Interviewer: How does a nanobody grip a largely helical surface where greasy side chains sit among charges and amides? Our target is an Activator of Hsp90 ATPase homologue 1/2-like C-terminal domain-containing protein from Planctomycetota.

Target sequence: MKEVRGPVGFSTEIWIGAPLPRVWQLATKGAWLDQFFTTATSGNLDAPGRVRLSWGDIQEEVEVLSSAWEKKTVFRWVAYQLKYATRVTFALKAKPGMTLFSISESGWKRDAAGVESSLHHAIGWTHFLAQLKAFAQFGVQLRG

Starting nanobody: EVQLVESGGGLVQAGGSLRLSCVASGIPLSKLNPAWYRQPPGNERDWVATIGKKKLYYADSVKGRFTVSRDNAKNTLYLQMNSLEPEDTATYYCWDPIRDIWGQGTLVTVSS

The two are predicted to dock like this:
């Protein structure tokens, strides 16, 4: 009997010692993403539409599908070295003085290329969480 | 003590212009990166304009009408607002993400 197969995905999260409204602004406004994550960002992740994220000569197009103010934003983009899109979710929860920032991504085919791409994205989003935490809590840019 | 203080707000007719100032004290502006935010009546405070490392950033609703600039010698961030519309009515704030500091705000009212 074959196992039931579904798309590959991951979820990762970090506690950030900063209020949720601050973390939301830093993670969704392109002008702020450029302070710690991207080198250029063409728009914001908190409203439906297309946004280009750039790191020097590397560019990624994202399409924001939905956003709920200070709670969640969902976008899709073409997965690393693949020809199809995956779906990313930013989700935020608060407790006093603290924000839980969660990132999930799914939609890879369960094959060698899909698994490898998913691992690449998981590493990248984990680096993003560390950069966001450093900037939100301390004003420090880990990106060089 | 580090502070940001906005000024330059007031009443203006639609189509008019205003220039807002955000003066930093207690630290050189060169060590901050404040941005302009605004809060329309009954709505959330949201982003308007920022000076980035290599370009200027504007909310879609203000592109082509507003210009952000800074004068480090005067320790001041500016927002030049042209072709004002009633929808631009709001309290305008400056916010520095590095120190997480907000100004007290300056009210802009655009009448038709």
């Amino acid at each position: 009997m074959k196992e039931v197969r579904g798309p590959v995905g991951f979820s990762t999260e970090i506690w950030i010692g900063a209020p949720l409204p601050r973390v939301w602004q830093l993670a969704t406004k392109g002008a702020w993403l450029d302070q710690f994550f991207t080198t250029a960002t063409s728009g914001n992740l908190d409203a439906p539409g297309r946004v280009r994220l750039s790191w020097g000569d590397i560019q990624e197009e994202v399409e924001v599908l939905s956003s709920a103010w200070e709670k969640k934003t969902v976008f899709r983009w073409v997965a690393y070295q693949l020809k199809y899109a995956t779906r990313v979710t930013f989700a935020l929860k608060a407790k006093p003085g603290m924000t839980l920032f969660s990132i999930s991504e799914s939609g890879w085919k369960r094959d060698a290329a899909g698994v490898e791409s998913s691992l690449h994205h998981a590493i990248g989003w984990t680096h993003f969480l560390a950069q966001l935490k450093a900037f939100a809590q301390f004003g420090v840019q880990l990106r060089g | 003590e580090v502070q940001l203080v906005e000024s330059g707000g007031g009443l203006v007719q639609a189509g008019g212009s205003l220039r807002l100032s955000c003066v930093a004290s207690g630290i050189p502006l060169s060590k901050l990166n404040p941005a302009w935010y605004r809060q329309p009546p009954g709505n959330e405070r949201d982003w308007v304009a920022t000076i980035g490392k290599k370009k200027l950033y504007y909310a879609d609703s203000v592109k082509g009408r507003f210009t952000v600039s800074r004068d480090n010698a005067k320790n001041t961030l500016y927002l030049q607002m042209n072709s004002l519309e009633p929808e631009d009515t709001a309290t305008y704030y400056c916010w520095d993400p590095i120190r997480d500091i907000w100004g007290q705000g300056t009210l802009v009212t655009v009448s038709s």

Designer: Every structure and binding change here comes from computed interfaces, not measurements. Numbering is sequential along each chain, not by an antibody scheme.

Initially, binder Ala35, Thr50, Trp95 and Pro97 surround target Trp32. Nearby, binder Asp46 and Asp100 form salt bridges with target Lys29 and Arg22, respectively. Each mutant is built on the current lead and replaces it only if predicted to bind better.

Interviewer: Does p.Thr50Ile/p.Lys53Gly/p.Asp100Phe strengthen the binder's hold?

Designer: No, predicted binding gets much weaker, with no reliable pose. Losing binder Lys53 removes a like charge near target Arg143, but phenylalanine cannot keep the salt bridge to target Arg22, and isoleucine adds bulk beside target Ala31 and Trp32. Either might outweigh that relief.

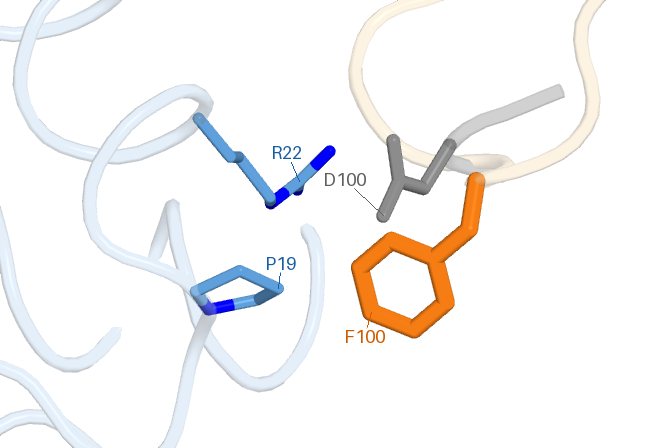
p.Asp100Phe overlaid on the earlier pose near target Pro19 and Arg22, with the old side chain gray, the new orange and target residues blue. Dashes in these pictures mark polar contacts in a single prediction; the text goes by what most predictions agree on, which may be fewer bonds.

Interviewer: Does p.Gly52Asn/p.Pro97Ile improve affinity?

Designer: Yes, predicted affinity improves, and both substitutions carry forward. In the binder's CDR2, Asn52 meets target Gln35, where glycine had no stable contact. In CDR3, Ile97 keeps proline's backbone hydrogen bond to target Arg22 and contact with Trp32, while adding packing against Arg22 and Leu26. Binder Ile98 gains target Gly139, though binder Trp95 loses Trp32. Fuller packing plausibly helps, but neither substitution earns sole credit.

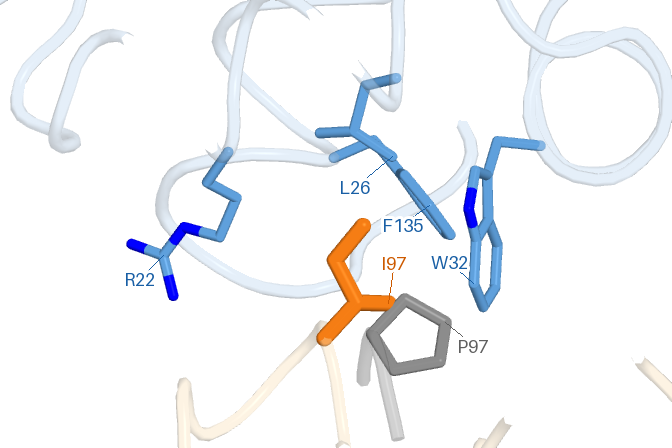
p.Pro97Ile with target Arg22, Leu26, Trp32 and Phe135.

Interviewer: How does p.Asn33Thr/p.Thr50Asp alter the interaction?

Designer: The modelled interaction is greatly diminished, and the binder's placement is uncertain. Threonine may be too short to preserve the hydrogen bond from binder Asn33, in CDR1, to target Gln35. Aspartate would put a charge against target Trp32, where shedding water is probably costly.

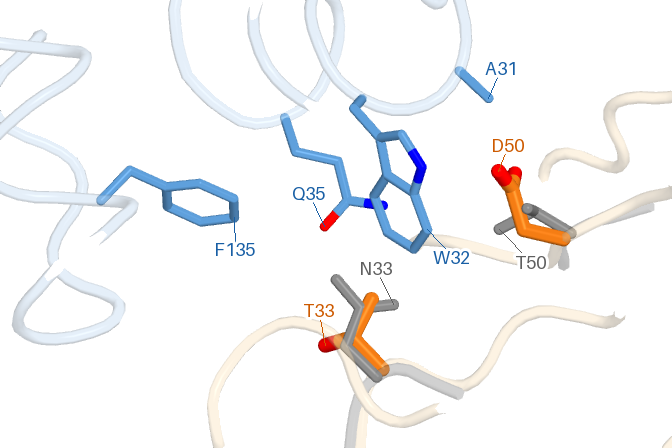
p.Asn33Thr/p.Thr50Asp overlaid on the earlier pose, with target Ala31, Trp32, Gln35 and Phe135.

Interviewer: Does p.Ile98Phe/p.Asp100Trp bind more strongly or more poorly than the current lead?

Designer: Far more poorly, in the prediction. Binder Ile98 rests against target Phe135 and Gly139, and binder Asp100 against target Arg22. Two large rings may overcrowd CDR3, although there is no trustworthy pose to confirm it.

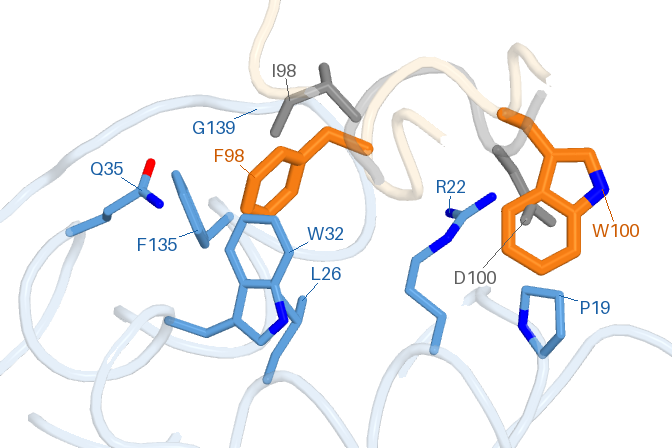
p.Ile98Phe/p.Asp100Trp with target residues including Arg22, Phe135 and Gly139.

Interviewer: How does p.Asn33Thr/p.Tyr57Arg/p.Ile97Thr compare with the current lead?

Designer: Its predicted affinity falls far short, and its contacts are unresolved. Binder Tyr57 lies against target Ala31 and hydrogen-bonds to Asp34. Arginine could pair with that acid but lacks the ring, while binder Thr97 offers target Leu26 less nonpolar surface. The hydrogen bond to target Gln35 is also at risk.

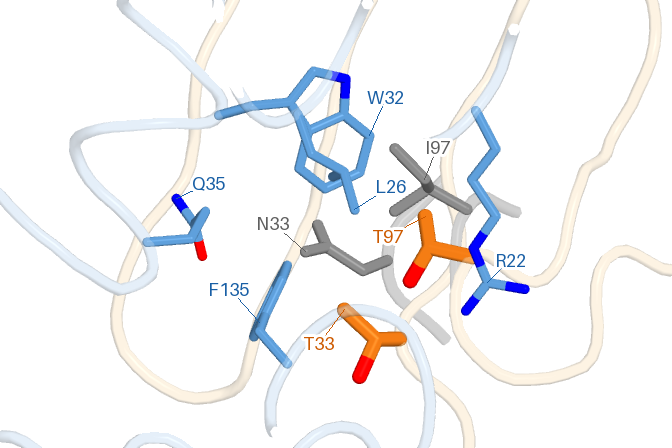
p.Asn33Thr/p.Ile97Thr with target Arg22, Leu26, Trp32, Gln35 and Phe135.

Interviewer: Does p.Asn52Asp/p.Arg99Val/p.Asp100Tyr tighten the hold?

Designer: No, computed binding weakens sharply, without a convincing bound arrangement. Binder Arg99 only grazes target Arg22, so the likelier costs are a new charge beside target Gln35 and a bulky ring replacing the acid beside Arg22.

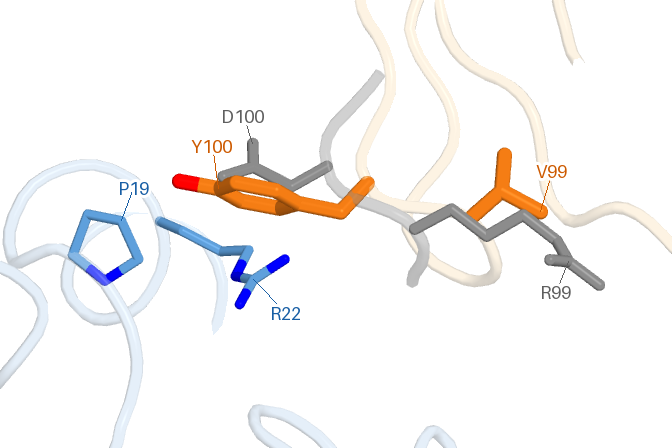
p.Arg99Val/p.Asp100Tyr overlaid on the earlier pose, with target Pro19 and Arg22.

Interviewer: Does p.Ala35Pro/p.Asn52Leu raise affinity?

Designer: No, predicted affinity drops steeply, and no dependable pose emerges. Binder Ala35 sits against target Trp32, and proline, lacking a backbone amide hydrogen, could distort that stretch. Leucine also removes a polar partner for target Gln35.

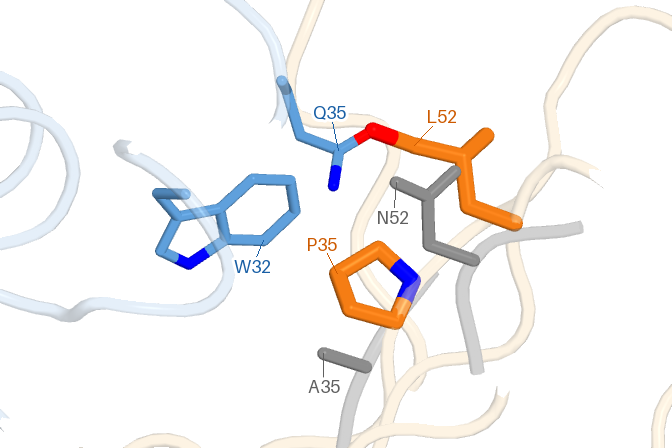
p.Ala35Pro/p.Asn52Leu with target Trp32 and Gln35.

Interviewer: What does p.Asn52Lys/p.Tyr57Gly/p.Asp100Glu do to the interaction?

Designer: It is predicted to be much diminished, with the geometry left unclear. Glycine deletes binder Tyr57's ring and its hydrogen bond to target Asp34. The other substitutions put longer side chains beside target Gln35 and Arg22, where they may fit poorly.

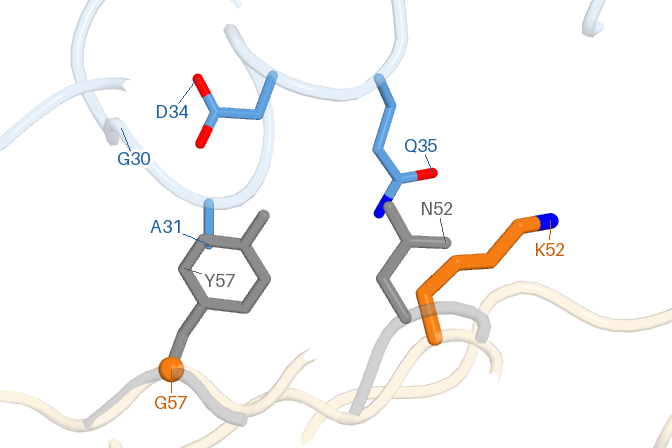
p.Asn52Lys/p.Tyr57Gly overlaid on the earlier pose, with target Gly30, Ala31, Asp34 and Gln35.

Interviewer: Is p.Asn33Glu/p.Lys55Tyr/p.Arg99Tyr a weaker or stronger binder than the current lead?

Designer: Much weaker, as modelled, and it cannot be placed with confidence. Binder Lys55 forms a salt bridge with target Asp34 that tyrosine cannot make. That loss may matter, as may the acid introduced beside target Gln35.

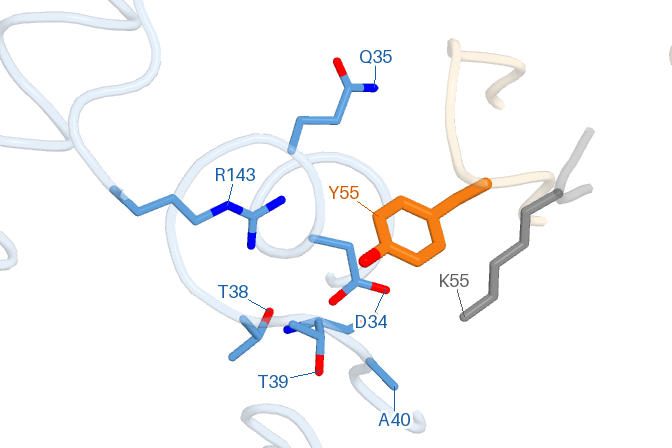
p.Lys55Tyr overlaid on the earlier pose, with target residues including Asp34, Gln35 and Arg143.

Interviewer: Where does p.Asn33Tyr/p.Lys54Gly/p.Arg99His stand against the current lead?

Designer: It outperforms it in predicted affinity and becomes the current lead. Where binder Asn33 hydrogen-bonded to target Gln35, Tyr33 packs against target Trp32, Gln35 and Phe135 and hydrogen-bonds to Gln141. A ring with a polar tip suits this mixture of aromatics and amides. Binder Gly54 and His99 make no lasting contact, so tyrosine is the visible explanation, though its effect is not isolated. Binder Trp95 also regains target Trp32.

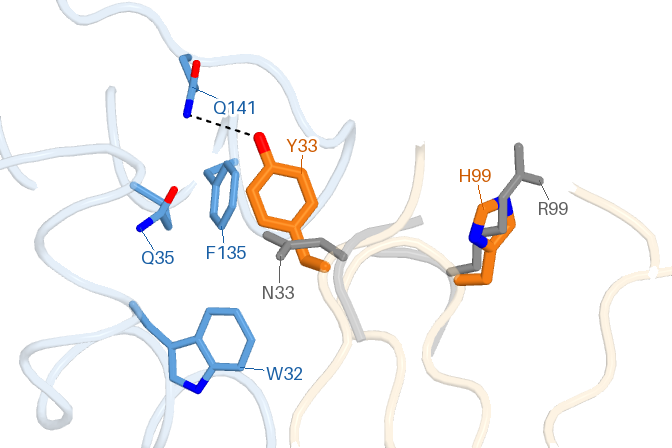
p.Asn33Tyr/p.Arg99His with target Trp32, Gln35, Phe135 and Gln141.

Interviewer: Does p.Tyr33Met/p.Lys55Ile/p.Ile97Asn strengthen binding?

Designer: No, predicted binding gets far weaker, leaving no credible pose. The binder gives up its ring against target Phe135, its charge opposite target Asp34 and its nonpolar side chain against target Leu26. Any of these could contribute.

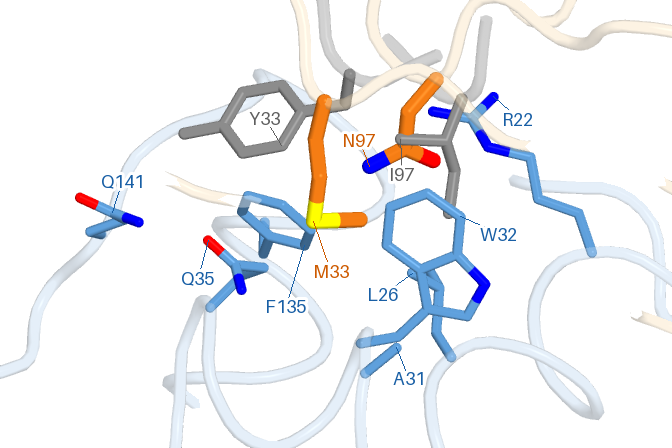
p.Tyr33Met/p.Ile97Asn overlaid on the earlier pose, with target residues including Leu26, Trp32, Phe135 and Gln141.

Interviewer: Does affinity improve with p.Asn52Gly/p.Ile97Ala/p.Asp100Asn?

Designer: No, computed affinity drops heavily. Binder Ala97 retains the backbone hydrogen bond to target Arg22 and contact with Trp32 but no longer reaches Leu26, and binder Gly52 only brushes target Gln35. Binder Asn100 still lies against target Arg22, and binder Ile98 gains a backbone hydrogen bond to it, apparently too little to offset the thinner packing.

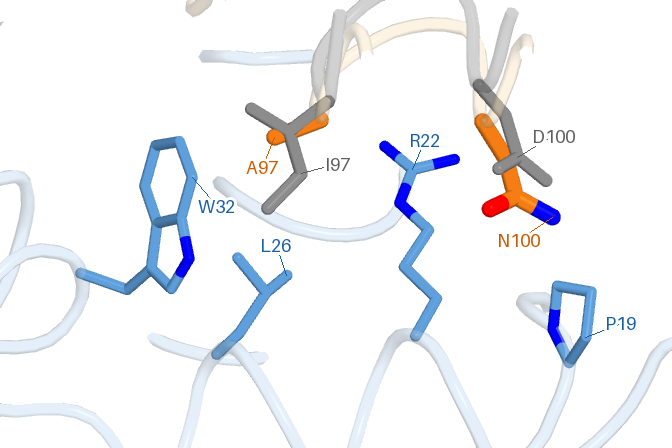
p.Ile97Ala/p.Asp100Asn with target Pro19, Arg22, Leu26 and Trp32.

Interviewer: How does p.Asn52Gly/p.Ile97Pro/p.Ile98Leu change the interaction?

Designer: The predicted interaction is diminished. Restoring the binder's original glycine and proline gives up packing against target Gln35 and Leu26. Binder Leu98 still covers target Phe135 and Gly139 and adds a backbone hydrogen bond to Arg22, so the reversions seem the likelier cause.

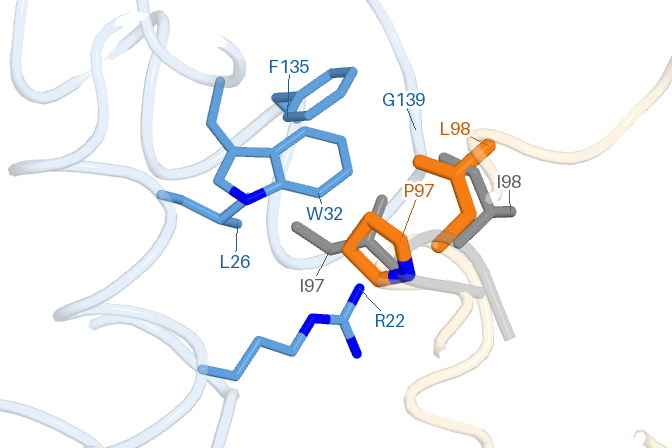
p.Ile97Pro/p.Ile98Leu with target Arg22, Leu26, Trp32, Phe135 and Gly139.

Interviewer: Does p.Thr50Leu/p.Ile98Leu/p.Asp100Val bind more or less tightly than the current lead?

Designer: Far less tightly, by prediction. Binder Leu50 adds contact with target Ala31, and binder Asn52 gains a hydrogen bond to target Gln35. However, binder Leu98 shifts from target Phe135 and Gly139 to Phe138, and binder Val100 hardly reaches target Arg22. Binder Tyr33 loses target Gln35 and Gln141, while binder Trp47 loses target Lys29. Such scattered losses suggest that the whole binder sits differently.

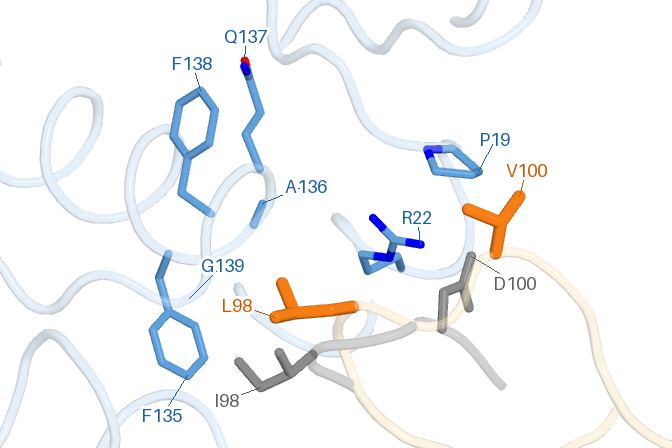
p.Ile98Leu/p.Asp100Val with target residues including Arg22, Phe135, Phe138 and Gly139.

Interviewer: How does p.Pro34Ile/p.Leu56Glu/p.His99Arg compare in affinity?

Designer: It is predicted to outperform the current lead, and all three substitutions are kept. Binder Ile34 just skims target Trp32, where proline had no stable contact, and binder positions 56 and 99 have none before or after. Binder Ile98 gains a backbone hydrogen bond to target Arg22, while binder Trp95 loses target Trp32. These contacts don't clearly explain the gain; replacing proline may let CDR1 settle differently.

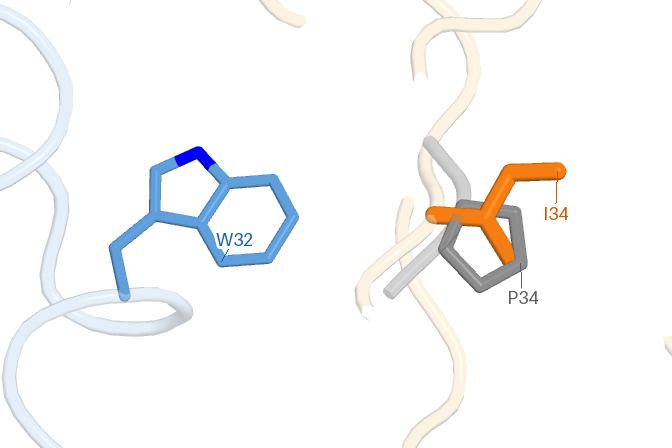
p.Pro34Ile with target Trp32.

Interviewer: Does p.Trp95Gln/p.Ile97Ser give a stronger hold?

Designer: No, modelled binding is much weaker. Binder Trp95 lies against target Arg22 and Gln25, whereas glutamine makes only glancing contact with Arg22 and Trp32. Binder Ser97 keeps the backbone hydrogen bond but loses packing against target Arg22 and Leu26. Binder Tyr37's hydrogen bond to target Gln25 and binder Asn52's contact with target Gln35 also disappear. Smaller polar side chains probably leave this surface underfilled.

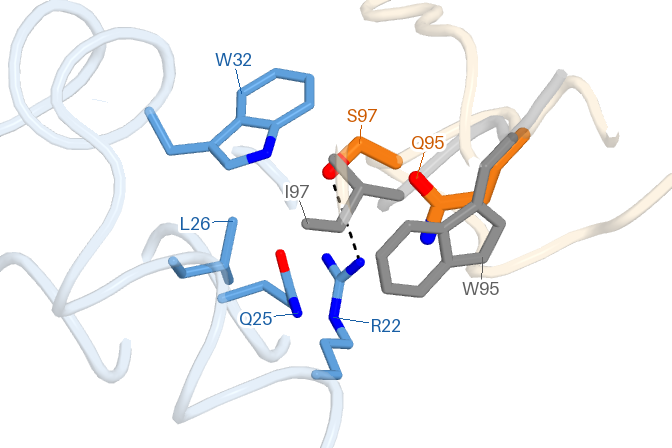
p.Trp95Gln/p.Ile97Ser with target Arg22, Gln25, Leu26 and Trp32.

Interviewer: Does p.Ile34Val/p.Tyr57Phe/p.Asp100Asn improve affinity?

Designer: No, predicted affinity drops. Binder Phe57 stays against target Ala31 and Asp34 but loses the hydrogen bond to Asp34 and contact with Gly30. Binder Asn100 touches target Arg22 without aspartate's salt bridge, and binder Val34 grazes target Trp32 as isoleucine does. With shapes so similar, the missing polar interactions are the likely cost.

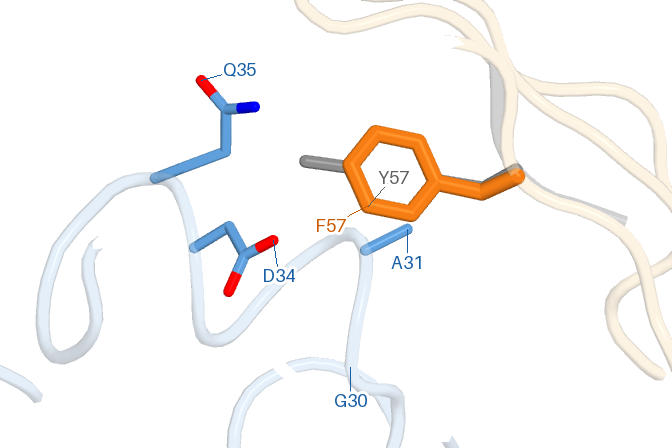
p.Tyr57Phe with target Gly30, Ala31, Asp34 and Gln35.

Interviewer: Which design is best overall?

Designer: The one carrying p.Asn33Tyr/p.Pro34Ile/p.Gly52Asn/p.Lys54Gly/p.Leu56Glu/p.Pro97Ile, with binder position 99 back at arginine. It is predicted to bind far better than the start, through a confidently modelled interface.

Final sequence: EVQLVESGGGLVQAGGSLRLSCVASGIPLSKLYIAWYRQPPGNERDWVATINKGKEYYADSVKGRFTVSRDNAKNTLYLQMNSLEPEDTATYYCWDIIRDIWGQGTLVTVSS

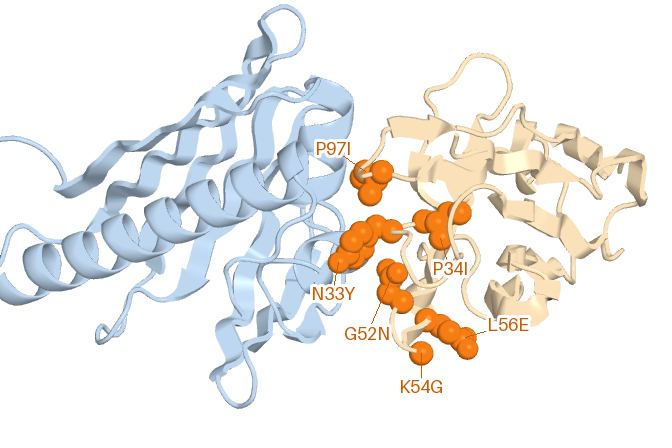
The final complex, with the target pale blue, the binder pale orange and side chains that differ from the start as orange spheres.

Interviewer: What does this target want from a binder?

Designer: The predictions favor close nonpolar packing over target Trp32, Leu26 and Phe135. The binder supplies it with an aromatic Tyr33, a small Ala35 and branched Ile97 and Ile98, while its broad Trp95 covers target Arg22 and Gln25.

Around that patch, they favor matched polar partners: binder Asn52 for target Gln35, binder Lys55 and Tyr57 for target Asp34, and binder Asp100 and the CDR3 backbone for target Arg22. The binder's framework Tyr37, Glu44, Asp46 and Trp47 also make contacts, though no mutant tests them.

They disfavor mutants that shrink binder positions 95 or 97 or make them polar, strip the hydroxyl from 57 or the charge from 55, put proline at 35 or a ring at 98, or replace Thr50 or Asp100. Because every mutant combines substitutions, each single-position preference remains an inference.